Interviewer: The target is a glutaredoxin-related protein from Lachnospiraceae: MITVYGSPMCPDCVACKENFDKYKVEYEYIDINENLKNLKKFLKYRDSEPVFDRLKAIGDIGIPACIDENGKVFTDWEGYLKEQGYEVIEVETQGQSCSIDGKGC

The starting nanobody, numbered sequentially along its chain, is: QVQLQESGGGLVQAGGSLRLSCAASGTISSRYISGWYRQAPGKQREWVAGITLGGTAYYADFVKGRFTISRDNAKNTVFLQMNSLKPEDTAVYYCNRERLYRPSLSEPWGKGTQVTVSS

Co-folded model of the target and the binder:
């Protein structure tokens, strides 16, 4: 089971959730905007995991953030699906960007 | 498909300099970042630096002004100028191109180039 930290305001998070639902990927979704406990849990990963180093440098929040059952942290959910043989579907989104420059999440 | 070739590694004394090159075939969109990761034996691959098509550069904190990333769009080549090298910079350096907001630490993109810094 994959743990996904995300937000409904993040276009990439919406796309990630829709694709995981389509392909029946087993996941738990944790909304970092729902309460501060969820945000704190996410920040423990964001502050320590190397995958976030570039995202922090460019001012991105780093969501959707995925943790697999082995504890591997990744943000490239599209790559994860492609490795499983799935084709990523495009999802029409109107969410706000999560980055400081108004791009990405 | 984009093919990437790293070069410029070698053995250098602490305090010295090296310039890494990453030549690429094919083109990318402005949504991609070209850059460098490194991996020392027994350690996780870590991001070093990246540069957008438009020339905006980003660096990992441990770089602390010692490295400069640049690009030559006419030659489709990205460079990493590495100054004030330290023994802890010893690693295999990999260049890559990936979507700006989707870093991946799990797949090698090429053979890399070995950088060895002696004390």
């Amino acid at each position: 089971m994959i743990t996904v930290y995300g937000s409904p305001m993040c276009p990439d998070c919406v796309a990630c959730k829709e694709n995981f639902d389509k392909y029946k990927v087993e996941y738990e979704y944790i909304d970092i905007n729902e309460n501060l406990k969820n945000l704190k849990k996410f920040l423990k990963y964001r502050d320590s995991e190397p995958v976030f180093d570039r995202l922090k440098a460019i001012g991105d929040i780093g969501i959707p953030a995925c943790i697999d059952e082995n504890g591997k942290v990744f943000t490239d959910w599209e790559g994860y699906l492609k490795e499983q043989g799935y084709e990523v579907i495009e999802v029409e989104t109107q969410g706000q960007s999560c980055s400081i420059d108004g791009k990405g999440c | 498909q984009v093919q990437l070739q790293e070069s410029g590694g070698g053995l250098v004394q602490a305090g010295g300099s090296l310039r890494l090159s990453c030549a690429a075939s094919g083109t990318i969109s402005s949504r991609y970042i070209s850059g460098w990761y490194r991996q020392a034996p027994g350690k996780q691959r870590e991001w070093v630096a990246g540069i957008t098509l438009g020339g905006t550069a980003y660096y990992a904190d441990f770089v602390k002004g010692r490295f400069t990333i640049s690009r030559d769009n006419a030659k489709n080549t990205v460079f990493l100028q590495m100054n004030s090298l330290k023994p802890e910079d010893t690693a295999v350096y990999y260049c890559n191109r990936e979507r700006l907001y989707r870093p991946s630490l799990s797949e090698p993109w090429g053979k890399g180039t070995q950088v060895t810094v002696s004390s």

Designer: All structures and binding effects here are computed, not measured.

Interviewer: The first step is S34T/L100I/P103V. Binder S34 has no steady contact, L100 touches target R54 and I58, and P103 rests against target V51 and L55. Is the variant an improvement?

Designer: Yes, a predicted improvement, and it becomes the baseline. T34 stays out of contact and I100 keeps only its backbone hydrogen bond to R54. V103 retains the hydrophobic contacts and adds backbone hydrogen bonds with target T75 and D76. Valine has the backbone NH that proline lacks, which may help, though no edit is isolated.

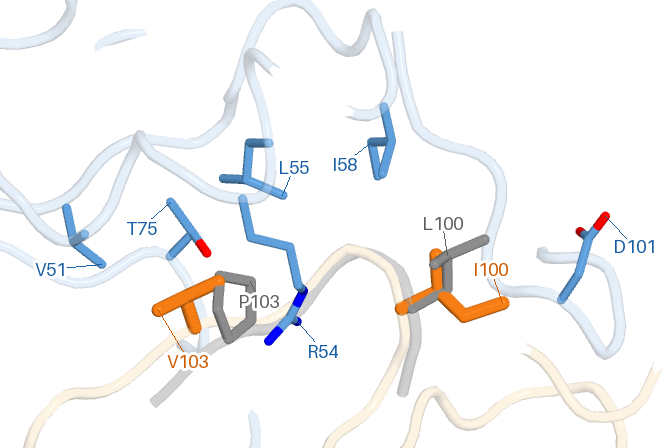
P103V and L100I near target V51, R54, L55 and T75, with old side chains gray, new ones orange and target residues blue. Here and below, any dashes link polar atoms that lie close in one sampled model; a bond that most other predictions lack is treated as absent in the text.

Interviewer: Binder Y58 touches target I58, V103 meets target V51, L55, T75 and D76, and S106 hydrogen-bonds to target K72. Is binding gained or reduced with Y58F/V103A/S106P?

Designer: Greatly reduced, in the prediction. F58 keeps its contact, but A103 loses the D76 bond and P106 loses K72. A smaller anchor and a rigid proline may seat the CDR3 loop poorly.

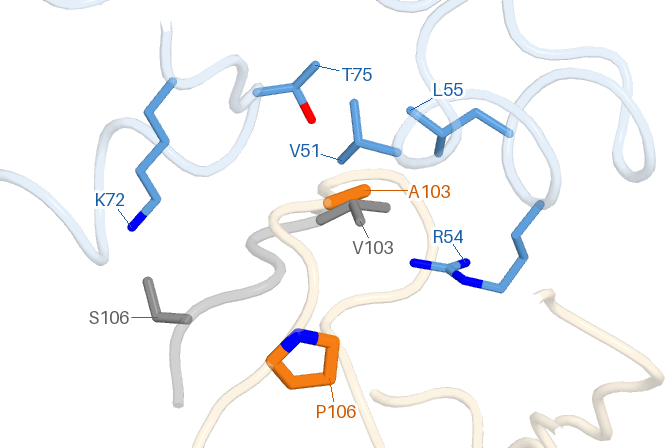
V103A and S106P near target V51, L55, K72 and T75.

Interviewer: Evaluate Y58V/Y101H/S104K. Both binder tyrosines touch target I58, Y101 also meets target D60, T75 and K103, and S104 grazes target K72 and D76.

Designer: A much worse predicted binder. V58 adds target A57, H101 hydrogen-bonds to target D60 and C98, and K104 leans on D76. However, binder L105 leaves target P50 and V51, which may outweigh those gains.

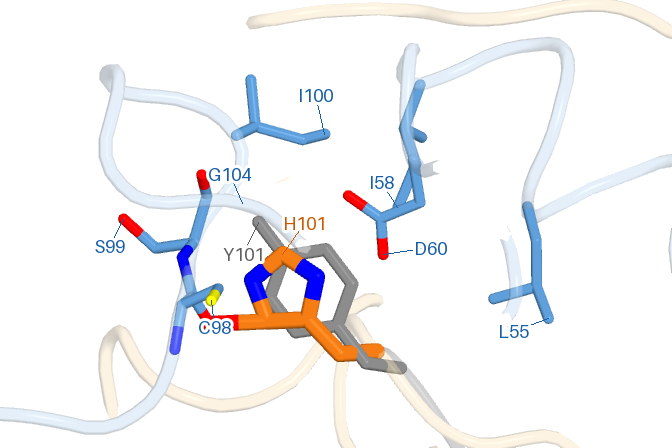
Y101H near target D60, C98 and S99.

Interviewer: Binder I100 and R102 bond to target R54 through their backbones, R102 forms salt bridges with target D12 and E78, and V103 covers target V51 and L55. Should I worry that I100D/R102H/V103I might wreck binding?

Designer: Yes, binding is predicted to worsen sharply. No reliable arrangement of the complex emerges, so contacts cannot explain why.

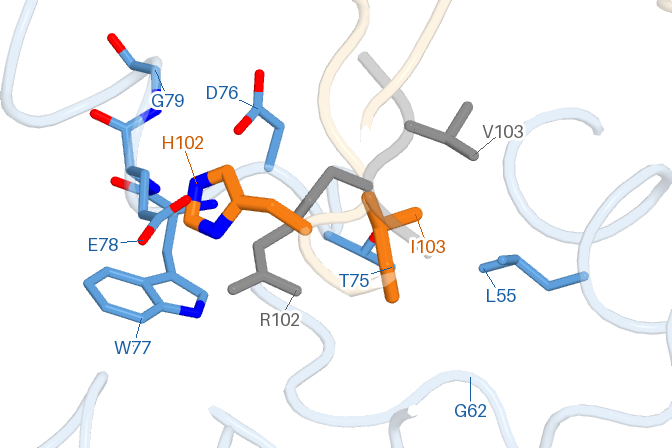
V103I and R102H laid onto the baseline pose, near target L55, D76 and E78.

Interviewer: Can T34M/I100R/V103T out-bind the baseline? Binder T34 has no steady partner, I100 bonds to target R54, and V103 sits against target V51 and L55.

Designer: No, it is predicted to fall far short, and its placement is uncertain. Arginine near R54 could be repelled and threonine could suit the hydrophobic patch less, but both are conjecture.

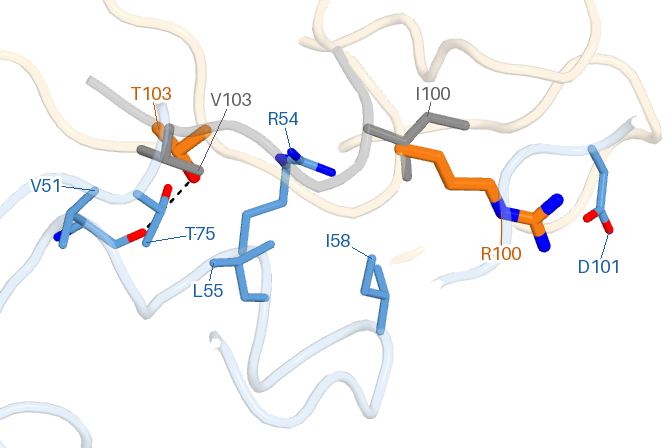
V103T and I100R near target V51, R54 and L55.

Interviewer: Is Y101H/V103H/S106D likely to hurt? Binder Y101 lies against target I58, D60 and K103, V103 against target V51 and L55, and S106 bonds to target K72.

Designer: Yes, the predicted damage is large. The binder shifts, and although H101 bonds to D60, H103 only skims the surface, D106 loses K72, and binder L105 leaves target P50 and V51. Histidine may be too bulky and polar for valine's place.

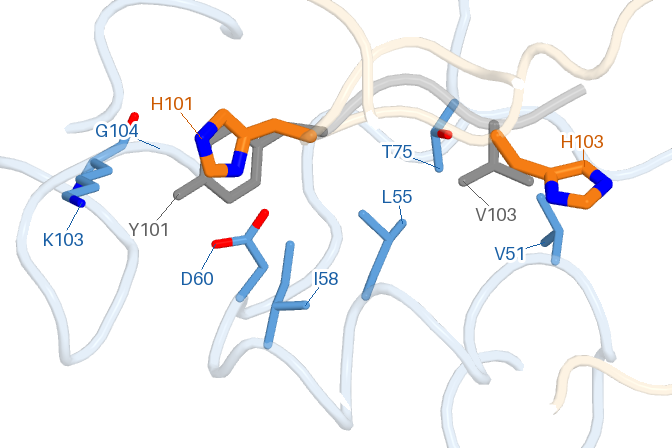
Y101H and V103H near target V51, L55, D60 and K103.

Interviewer: Binder E98 pairs with target R54, Y101 touches target I58, D60 and K103, and R102 pairs with target D12 and E78. Does E98D/Y101H/R102I improve on the baseline?

Designer: Yes, predicted binding improves, and these edits join the baseline. D98 keeps the salt bridge, H101 hydrogen-bonds to D60, and I102 lies against target D76 and K103. Binder V103 loses its backbone pairing, but L105 gains target F74 and a backbone bond to D76. That reseating may compensate for the lost salt bridges, though no single edit can claim credit.

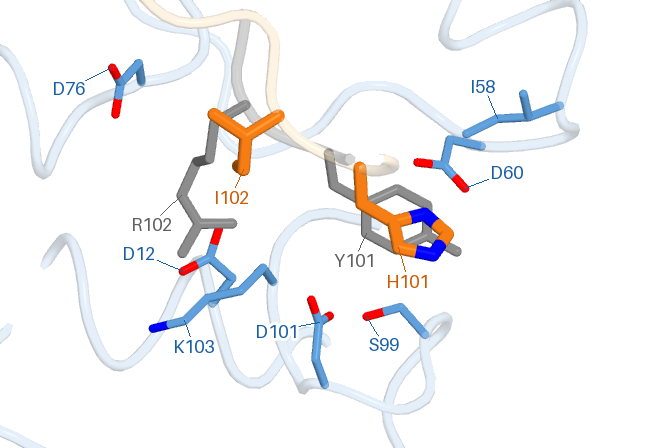
Y101H and R102I near target D12, D60, D76 and K103.

Interviewer: Does I100G/L105K/S106L gain or reduce binding? Binder I100 bonds to target R54, L105 nestles against target F74, D76 and Y80, and S106 bonds to target E83.

Designer: It greatly reduces predicted binding, leaving no trustworthy structure. Glycine might loosen the loop, and lysine might suit the aromatic patch poorly.

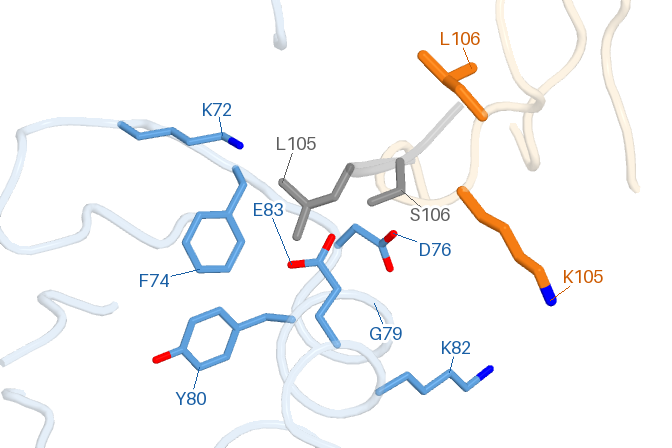
L105K and S106L laid onto the baseline pose, near target F74, Y80 and E83.

Interviewer: Binder H101 bonds to target D60, I102 touches target D76 and K103, and S104 brushes D76. Is H101N/I102E/S104K better, worse or equivalent?

Designer: Far worse, by prediction, with no dependable contacts to inspect. Glutamate beside the acidic D76 is one possible cause.

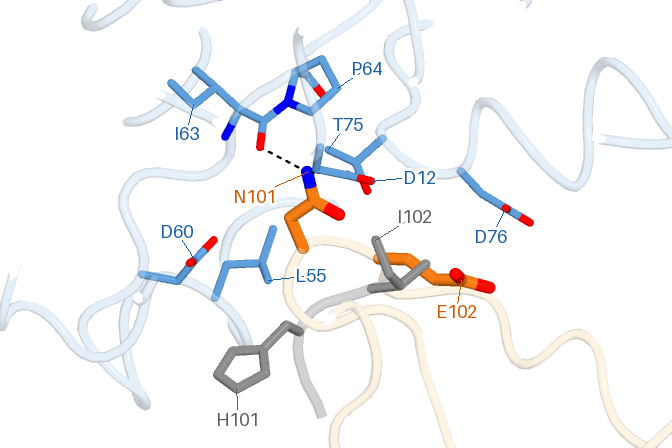
H101N and I102E near target D12, D60 and D76.

Interviewer: Binder R31 grazes target D101, L105 covers target F74 and Y80, and S106 bonds to target E83. Can R31Q/L105R/S106R beat the baseline?

Designer: No, its computed binding falls far short. Q31 and R106 have no steady partners. R105 keeps the backbone bond to target D76 but loses the aromatic contacts and sits near target K72, which probably repels it.

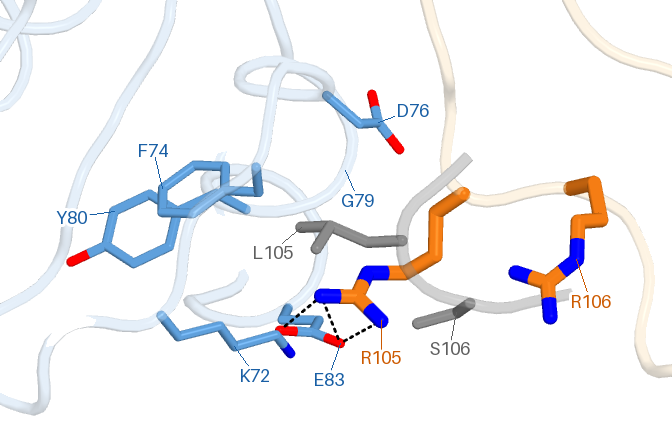
L105R and S106R near target K72, F74, Y80 and E83.

Interviewer: Would H101Y/V103D/L105E hurt the interaction? Binder H101 bonds to target D60, while V103 and L105 cover the target's V51/L55 and F74/Y80 patches.

Designer: Yes, it is expected to hurt badly. The binder cannot be placed reliably, but charging both hydrophobic anchors plausibly makes them costly to bury.

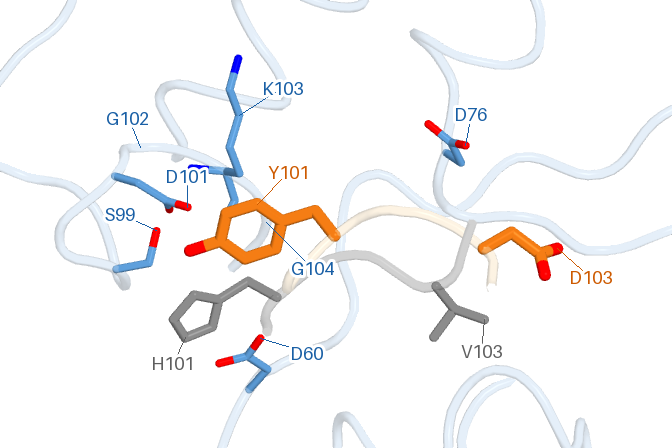
H101Y and V103D laid onto the baseline pose, with target D60, D76 and S99.

Interviewer: Binder Y58 touches target A57 and I58, I102 meets target D76 and K103, and L105 meets target F74, D76 and Y80. Is Y58H/I102L/L105T an improvement?

Designer: No, it is a large predicted setback. H58 bonds to the A57 backbone, L102 loses K103, and T105 keeps only its backbone bond to D76. Threonine is probably too small and polar for the aromatic patch.

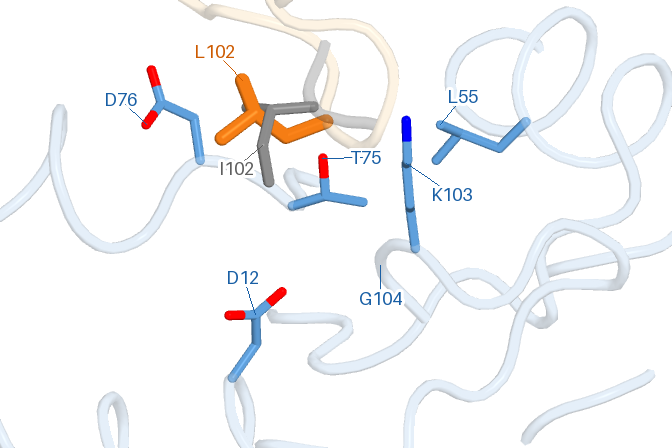
I102L near target D76 and K103.

Interviewer: Binder R31 and S104 lightly touch target D101 and D76 respectively, and H101 bonds to target D60. Does binding rise or fall with R31H/H101W/S104N?

Designer: Modelled binding falls steeply. H31 has no steady contact and N104 remains marginal. W101 touches more of the target but loses the D60 hydrogen bond. Its bulk may displace the loop, since binder D98 loses its salt bridge and L105 leaves target F74.

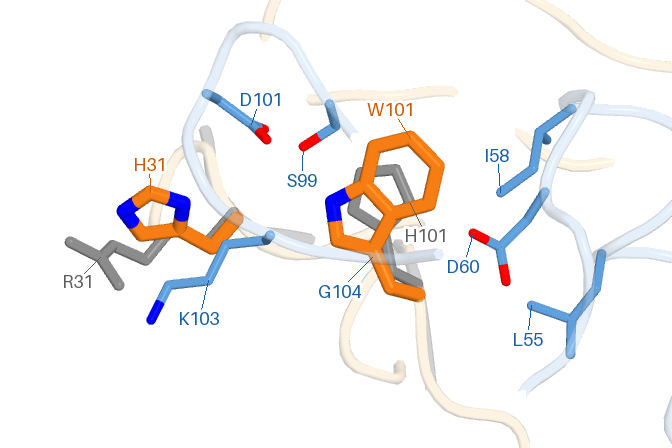
H101W and R31H near target I58, D60, D101 and K103.

Interviewer: How do you rate Y58H/R99W/S104N? Binder Y58 touches target A57 and I58, while R99 forms a salt bridge with target D76, which S104 brushes.

Designer: As a much worse binder, computationally. H58 and N104 add hydrogen bonds, but W99 trades the salt bridge for contact with target K103, and binder L105 leaves target F74 and D76. Those losses likely dominate.

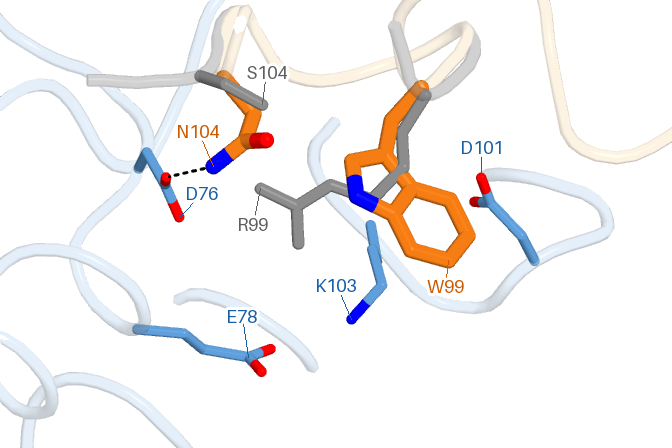
R99W and S104N near target D76 and K103.

Interviewer: Binder Y59 grazes target A57, I102 touches target D76 and K103, and S104 skims D76. Is Y59E/I102R/S104D cause for worry?

Designer: Yes, binding is predicted to worsen greatly. E59 has no steady partner. R102 recovers the salt bridges to target D12 and E78, but D104 puts negative charge beside D76. Repulsion there may explain why binder L105 loses target F74 and D76.

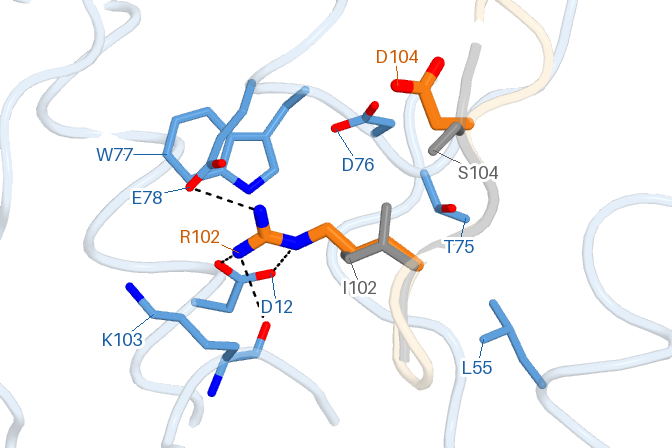
I102R and S104D near target D12, D76 and E78.

Interviewer: Binder D98 pairs with target R54, V103 covers target V51 and L55, and S106 bonds to target E83. Can D98T/V103A/S106R out-bind the baseline?

Designer: No, the prediction puts it far behind. A103 adds target T75 and R106 forms salt bridges with target D76 and E83. Yet T98 loses the R54 salt bridge and binder L105 slips off target F74 and D76, apparently costing more.

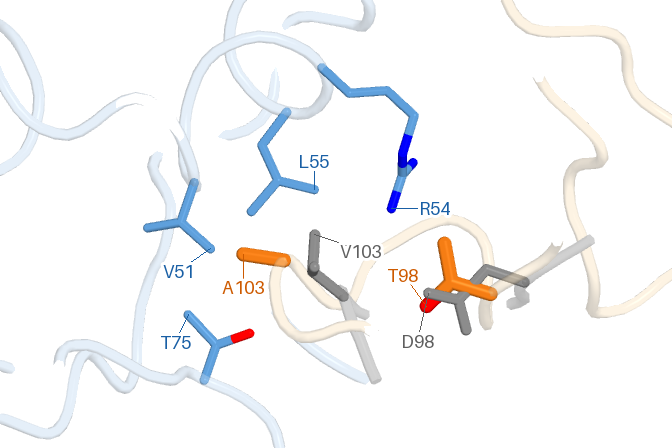
V103A and D98T near target V51, R54, L55 and T75.

Interviewer: Which design comes out best overall?

Designer: The one carrying S34T/E98D/L100I/Y101H/R102I/P103V. It is predicted to bind far better than the start, with moderate confidence in its interface. Its sequence is: QVQLQESGGGLVQAGGSLRLSCAASGTISSRYITGWYRQAPGKQREWVAGITLGGTAYYADFVKGRFTISRDNAKNTVFLQMNSLKPEDTAVYYCNRDRIHIVSLSEPWGKGTQVTVSS

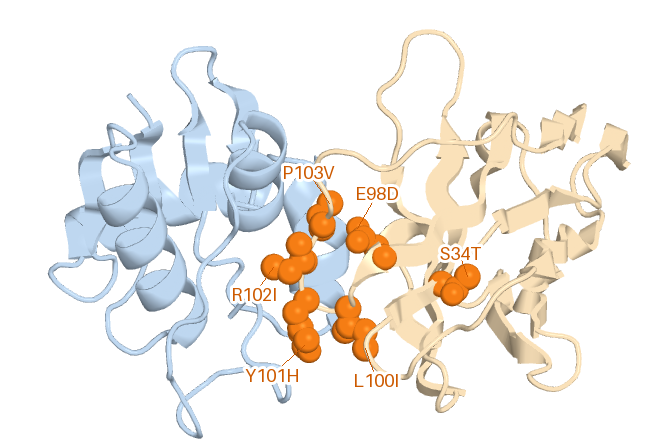
The whole final complex, with the target pale blue, the binder pale orange and side chains that differ from the start as orange spheres.

Interviewer: What does this target want from a binder?

Designer: The predictions favor surrounding target R54, with binder I33 and W47 against it, an acid at 98, and backbone hydrogen bonds from 99, 100 and 102. They also favor hydrophobic anchors: valine at 103 on target V51 and L55, leucine at 105 on target F74 and Y80, and tyrosine at 58 on target A57 and I58. Binder R99, H101 and S106 supply polar partners for target D76, D60 and E83 respectively.

They disfavor polar or charged replacements at binder 103 and 105, acids beside target D76, and new contacts that come at the expense of L105's seat. Because the edits come in groups, each preference remains an inference.